Biochemist: What surface does the nanobody cover on this PepSY domain-containing protein from Macrococcus?
Target: MNKKWWIGSSIVVAALVAGYLFSRRYRLMNPELLLEDMKKKFNGVESSFIVYTPERYKKFGVETQVYRGGVTTNFDNYKEEFEFIVDAYTGQLIDCVEMTHEN
Starting nanobody: QVQLQESGGGLVQAGGSLRLSCAASGRTPSLLTMGWFRQAPGKEREFVAAVSRIDGITYYADSVKGRFTISRDNAKNTVFLQMNSLKPEDTAVYYCAGGKRISGPRDPDYYAYWGKGTQVTVSS

Backbone model:
Amino acid sequence: MNKKWWIGSSIVVAALVAGYLFSRRYRLMNPELLLEDMKKKFNGVESSFIVYTPERYKKFGVETQVYRGGVTTNFDNYKEEFEFIVDAYTGQLIDCVEMTHEN
Amino acid sequence: QVQLQESGGGLVQAGGSLRLSCAASGRTPSLLTMGWFRQAPGKEREFVAAVSRIDGITYYADSVKGRFTISRDNAKNTVFLQMNSLKPEDTAVYYCAGGKRISGPRDPDYYAYWGKGTQVTVSS
């Protein structure tokens, strides 16, 4: 009884650990941490957001999942709006677009 | 509106150097990417170099890697192109360009603002 249980329990634990480690390799990064990293790249951040639901992204030969977000800055009464996308697996900035309209 | 003005073009002998400057005027810092393109007579406009404001990443055409250096003044919307070891094949009108996004820095369709160009002539 003890020998068979001990061996069986060790195999189950090893399988659970292996499954846990495998699933960690495919985890998406925390969107709140990625937003904080993005905010550091701007001066005078007035507001920001990030969409917690990742989306599929296929552009420029890149196929991945991304988070979308935005930053609004106000520096010396000059407001700008930016929209960005970051790779949800790596946190790499994929695109950033300035949304301030023109005449 | 943003207006771009190039300077620093001219005539130089092969092996020489030139430094191009491009200043953006108007209410900016909205230019997320600034870059240089060139056009020789009878040829299509081609990408030379670009730099992103947000991540500081630089891009170069293969034909200029190791000879040209792009840089940006972080306090101003000014971009510079240091051109060393110039060849007659570098002869062209050089255009400064500015964009409102960081993706597609090699594609002229991704740039919203263009200068009038400055002539660079490299004699053999």

Structural biologist: Mostly a sheet carrying the target's Y78, E80, F82 and D95 to E98, with K41, F42 and L93 alongside. Numbering is sequential along each chain, without an antibody scheme. Every structure and binding effect here is computed, not measured.

Biochemist: With the starting nanobody as the baseline, is L32N+I102K likely to strengthen binding?

Structural biologist: No, it probably weakens it greatly. In CDR1, L32 rests against the target's F82, C96 and V97. In CDR3, I102 touches the target's L93, D95 and C96, pairing backbones with C96. The mutant has no reliable pose, perhaps because polar groups suit this greasy patch poorly.

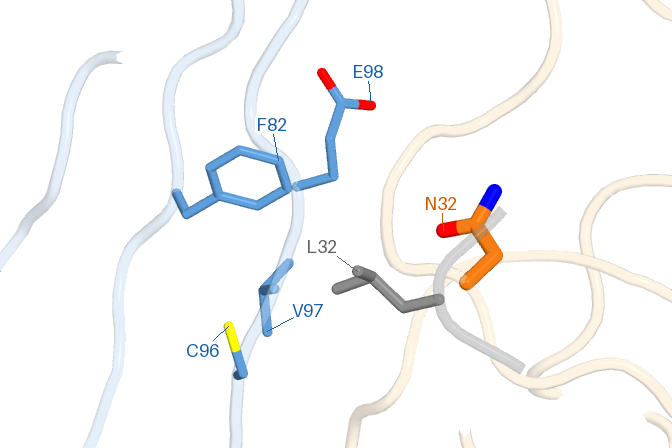
L32N overlaid on the earlier pose near target F82, C96 and V97, with the old side chain gray, the new orange and target residues blue. Throughout, dashed lines are the polar contacts of just the one model drawn; a bond that most other predictions lack is treated as absent in the text.

Biochemist: True or false: Y113F would favor binding.

Structural biologist: False; predicted binding is about the same. Neither ring at this CDR3 position makes lasting contact with the target. The baseline stays.

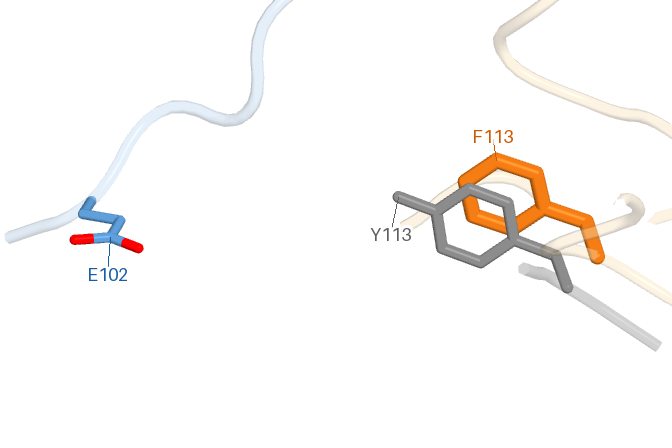
Y113F with the target's E102.

Biochemist: Predict the consequence of S30N+I102W.

Structural biologist: Probably weaker engagement. The baseline's S30 makes a backbone hydrogen bond to target E80, but the mutant cannot be placed confidently. Tryptophan may be too bulky for isoleucine's spot, though either mutation could be responsible.

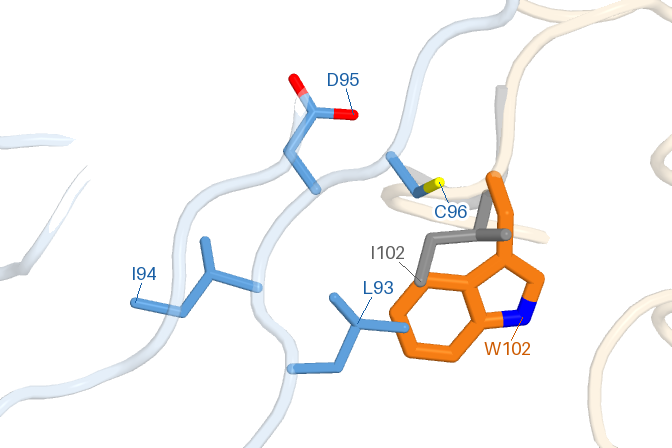
I102W with target L93, I94, D95 and C96.

Biochemist: Does P29N outperform the baseline?

Structural biologist: Yes, it is predicted to, and becomes the baseline. This CDR1 proline only grazes target Y78 and E80. Asparagine hydrogen-bonds to the backbone of target N43 and lies against F75, while nanobody R27 gains a salt bridge to E80. The amide probably helps by making a bond that proline cannot.

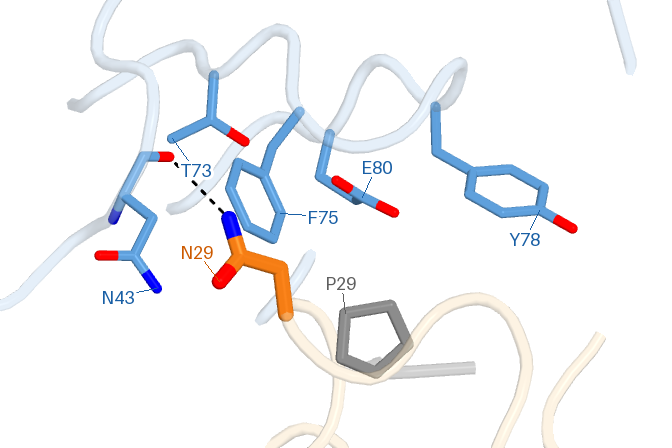
P29N with target N43, T73, F75, Y78 and E80.

Biochemist: What does G26K+R101Y do to binding strength?

Structural biologist: Predicted strength falls sharply. Tyrosine keeps R101's contact with target V97 but loses its salt bridge to D95. Lysine settles against target Y78, and CDR1 rearranges, breaking the bridge from nanobody R27 to E80. Either lost charge pair could matter.

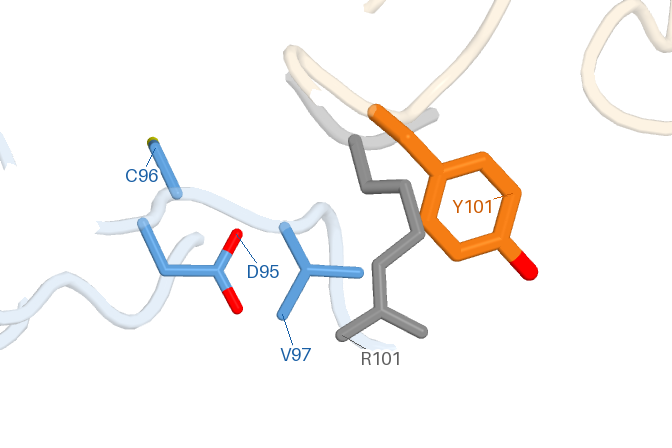
R101Y with target D95, C96 and V97.

Biochemist: Does L32I+I54V sacrifice binding strength?

Structural biologist: Yes, in the prediction. I32 keeps target F82 and C96 but misses V97. In CDR2, I54 touches target K41, F42 and L93; the shorter valine loses F42, though it gains a backbone hydrogen bond to K41. Reduced hydrophobic coverage is a plausible cause.

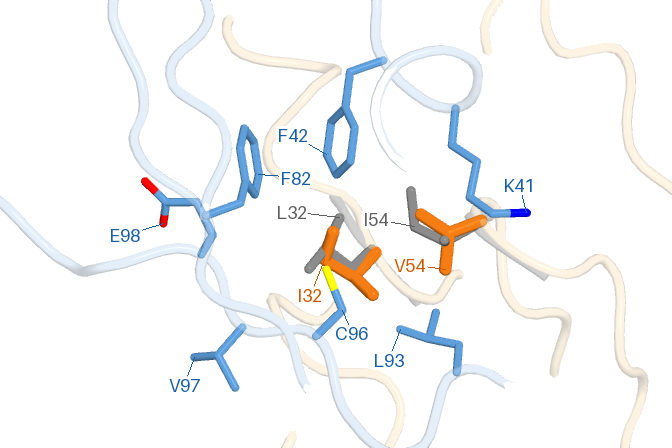
L32I+I54V with target K41, F42, F82, L93, C96 and V97.

Biochemist: Is R27H+S103E likely to strengthen binding?

Structural biologist: No, it probably weakens it. Histidine retains contact with target Y78 but not the E80 bridge. In CDR3, S103's hydrogen bonds to target D95 give way to one acid beside another, and a new bridge to target K59 apparently cannot compensate.

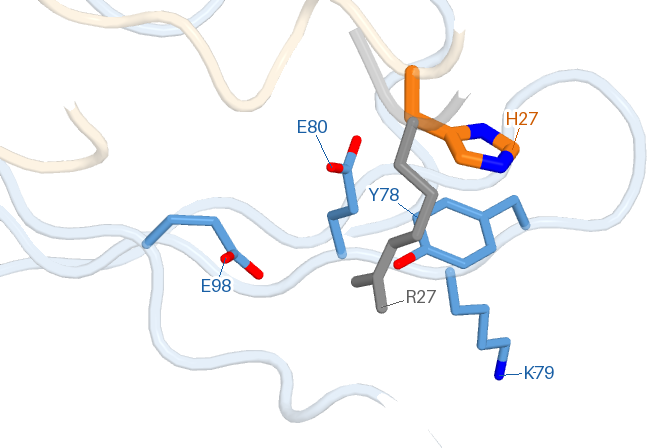
R27H with target Y78, K79 and E80.

Biochemist: True or false: R27K+L32Y would favor binding.

Structural biologist: False; it is expected to disfavor binding heavily, and no dependable pose emerges. Lysine keeps arginine's charge, so I suspect tyrosine crowds leucine's place against target F82 and C96, but the pair cannot establish that.

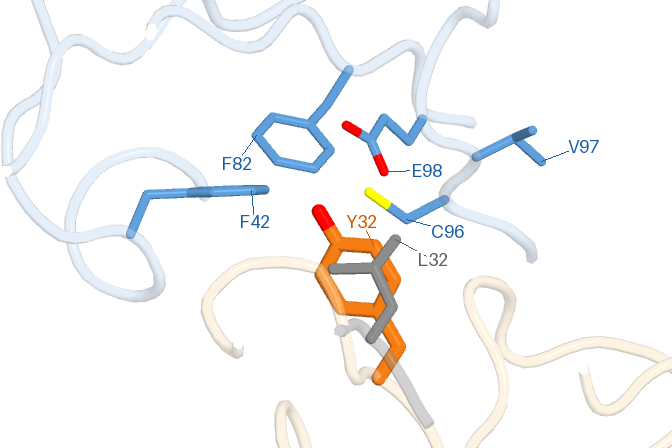
L32Y with target F42, F82, C96 and V97.

Biochemist: What do you predict for L32G alone?

Structural biologist: Probably much weaker engagement, with no trustworthy pose. Glycine removes the side chain that covers target F82, C96 and V97, and may loosen the loop. This single mutation points to L32 as an anchor.

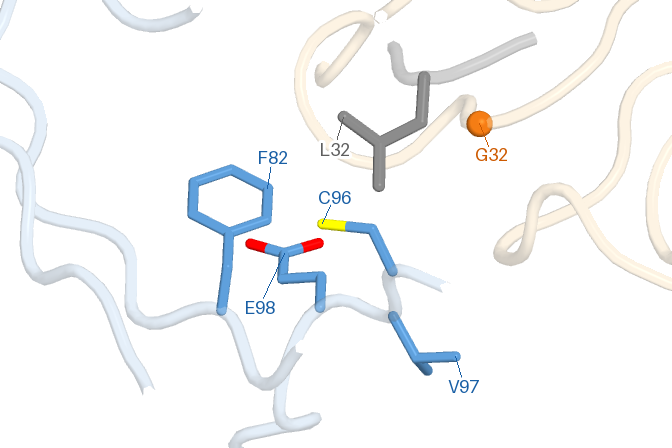
L32G with target F82, C96 and V97.

Biochemist: Does S30N+S103R outperform the baseline?

Structural biologist: No, it is predicted to underperform. Asparagine keeps S30's current contact with target E98 and adds F82. Arginine touches target D95, but loses serine's hydrogen bonds and brings positive charge near target K59. Flanked by opposite charges, position 103 may suit a neutral residue best.

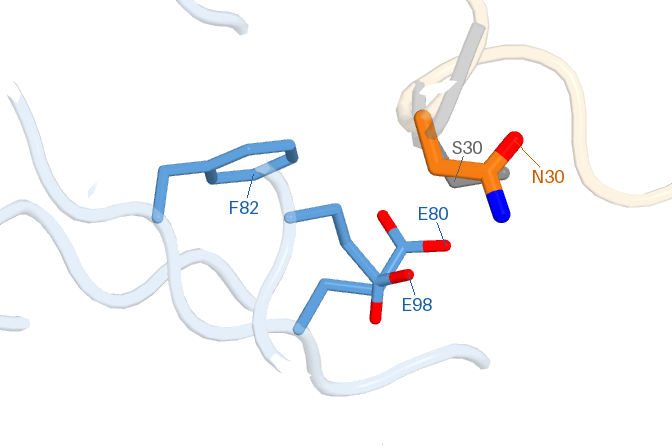
S30N with target E80, F82 and E98.

Biochemist: Identify the impact of R53T+I54L.

Structural biologist: Computed binding strength increases, and both mutations join the baseline. R53 only brushes target K41 and F42, and threonine makes no consistent contact. Leucine keeps target K41, F42 and L93 and also reaches C96. Fuller packing could explain the gain, as could removing a positive charge near K41.

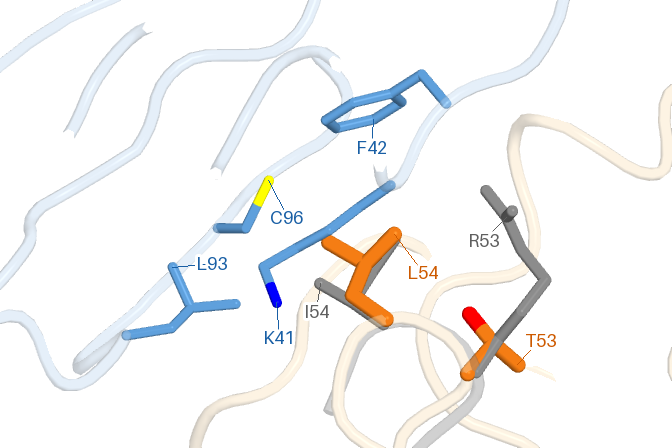
R53T+I54L with target K41, F42, L93 and C96.

Biochemist: Does R27G+S52N sacrifice binding strength?

Structural biologist: No, predicted strength improves, so this becomes the baseline. Glycine gives up the E80 bridge and nearly all contact with target Y78, while position 52 has no stable contact either way. Nanobody N29 shifts from target F75 to F82, and S30 hydrogen-bonds to target E98. However, nanobody K100 loses its bridge to E98, and S103 its backbone bond to D95. CDR1 may sit better, but the contacts don't clearly explain the gain.

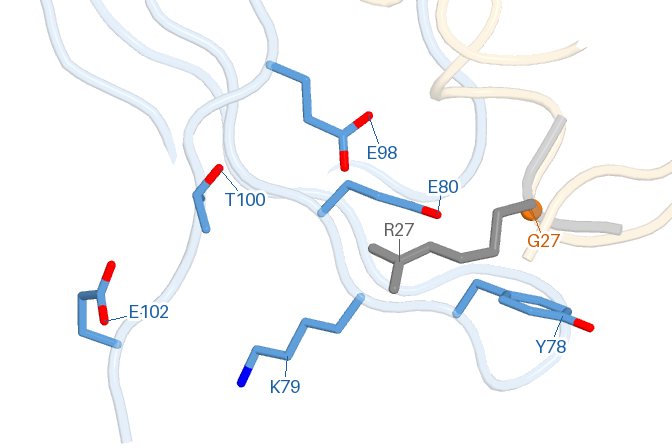
R27G with target Y78, E80 and E98.

Biochemist: Is G27D+S30G likely to strengthen binding?

Structural biologist: No, it probably weakens it severely. Aspartate lands beside target E80, where repulsion is likely. Glycine trades S30's bond to target E98 for a backbone bond to E80, and nanobody N29 lets go of target N43 and F82. CDR3 regains polar contacts, apparently too little to make up for that.

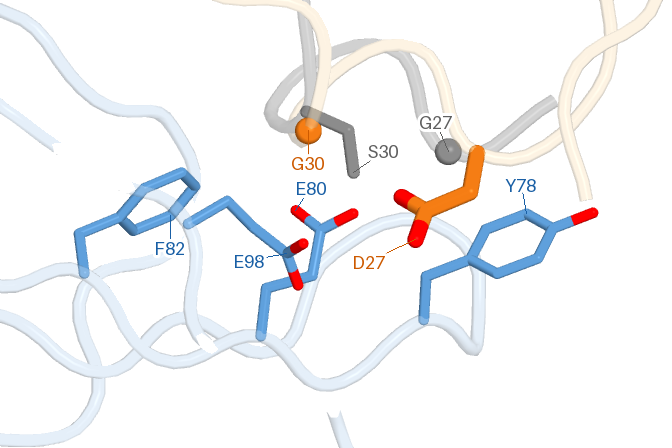
G27D+S30G with target Y78, E80, F82 and E98.

Biochemist: True or false: L32Y+I102Y would favor binding.

Structural biologist: False; predicted binding is far poorer, and the pose is uncertain. Both aliphatic side chains sit against target C96, where two larger rings may not fit.

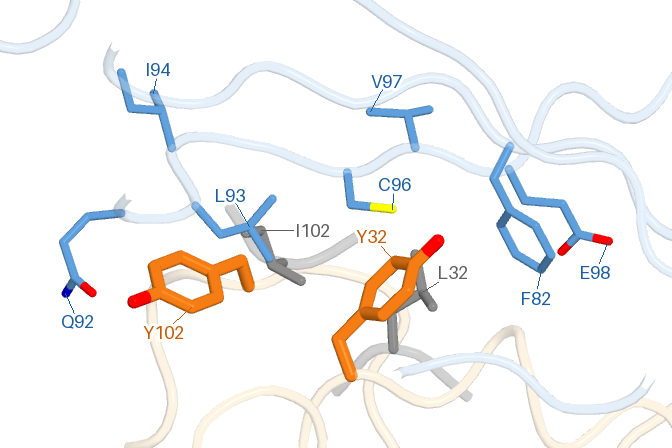
L32Y+I102Y with target F82, L93, C96 and V97.

Biochemist: Predict the consequence of N29S+K100F.

Structural biologist: Probably far weaker engagement. N29 hydrogen-bonds to target T73 and the N43 backbone and touches F82; serine holds none of these. Phenylalanine preserves K100's packing and backbone pairing with target E98, though not its charge. Nanobody D55 gains a bridge to target K41, but S30 loses E98. I suspect the missing asparagine, without being able to separate the two mutations.

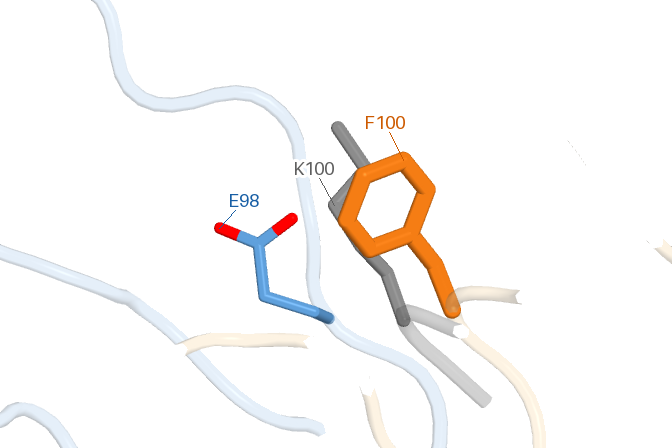
K100F with target E98.

Biochemist: Does N29I+D55F outperform the baseline?

Structural biologist: No, it is expected to underperform badly, and no convincing pose is found. Isoleucine cannot make asparagine's side-chain hydrogen bonds. Phenylalanine also adds bulk where D55 only skims target K41 and L93, so the cause remains open.

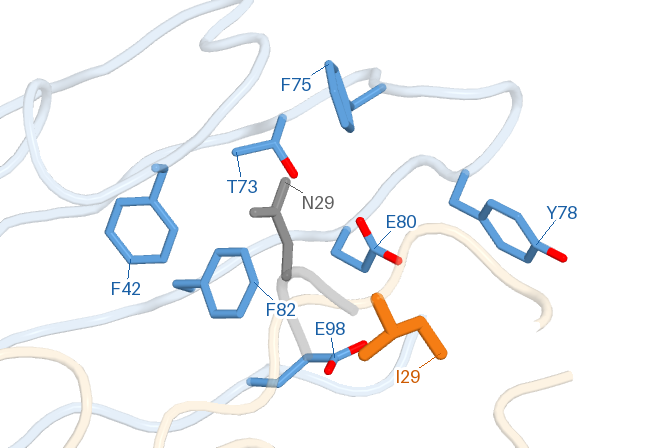
N29I overlaid on the earlier pose, with target T73, F75, E80 and F82.

Biochemist: Which design comes out best?

Structural biologist: The one carrying R27G+P29N+S52N+R53T+I54L. It has a confidently modelled interface and is predicted to bind far better than the start.
Final nanobody: QVQLQESGGGLVQAGGSLRLSCAASGGTNSLLTMGWFRQAPGKEREFVAAVNTLDGITYYADSVKGRFTISRDNAKNTVFLQMNSLKPEDTAVYYCAGGKRISGPRDPDYYAYWGKGTQVTVSS

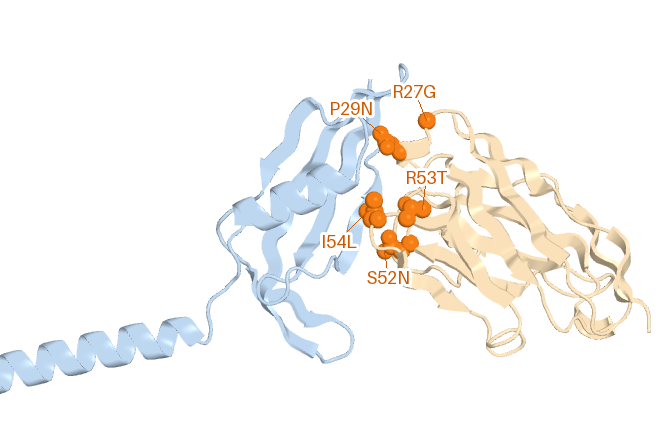
The final complex, with the target pale blue, the nanobody pale orange and side chains that differ from the start as orange spheres.

Biochemist: So what does this target want from a binder?

Structural biologist: The predictions favor aliphatic side chains around the target's C96: nanobody L32 reaching F82 and V97, L54 reaching F42 and L93, and I102 reaching L93. In CDR3, they favor K100 and I102 pairing backbones with target E98 and C96, and a positive R101 facing D95. In CDR1, they favor small hydrogen-bonding residues, N29 for target N43 and T73, and S30 for E98. Position 27 can do without its salt bridge.

They disfavor stripping the side chain from 32. With less certainty, since these mutations come in pairs, they also disfavor aromatic or polar replacements at 32 and 102, a shorter residue at 54, either charge at 103, an acid at 27 beside target E80, and giving up the asparagine at 29.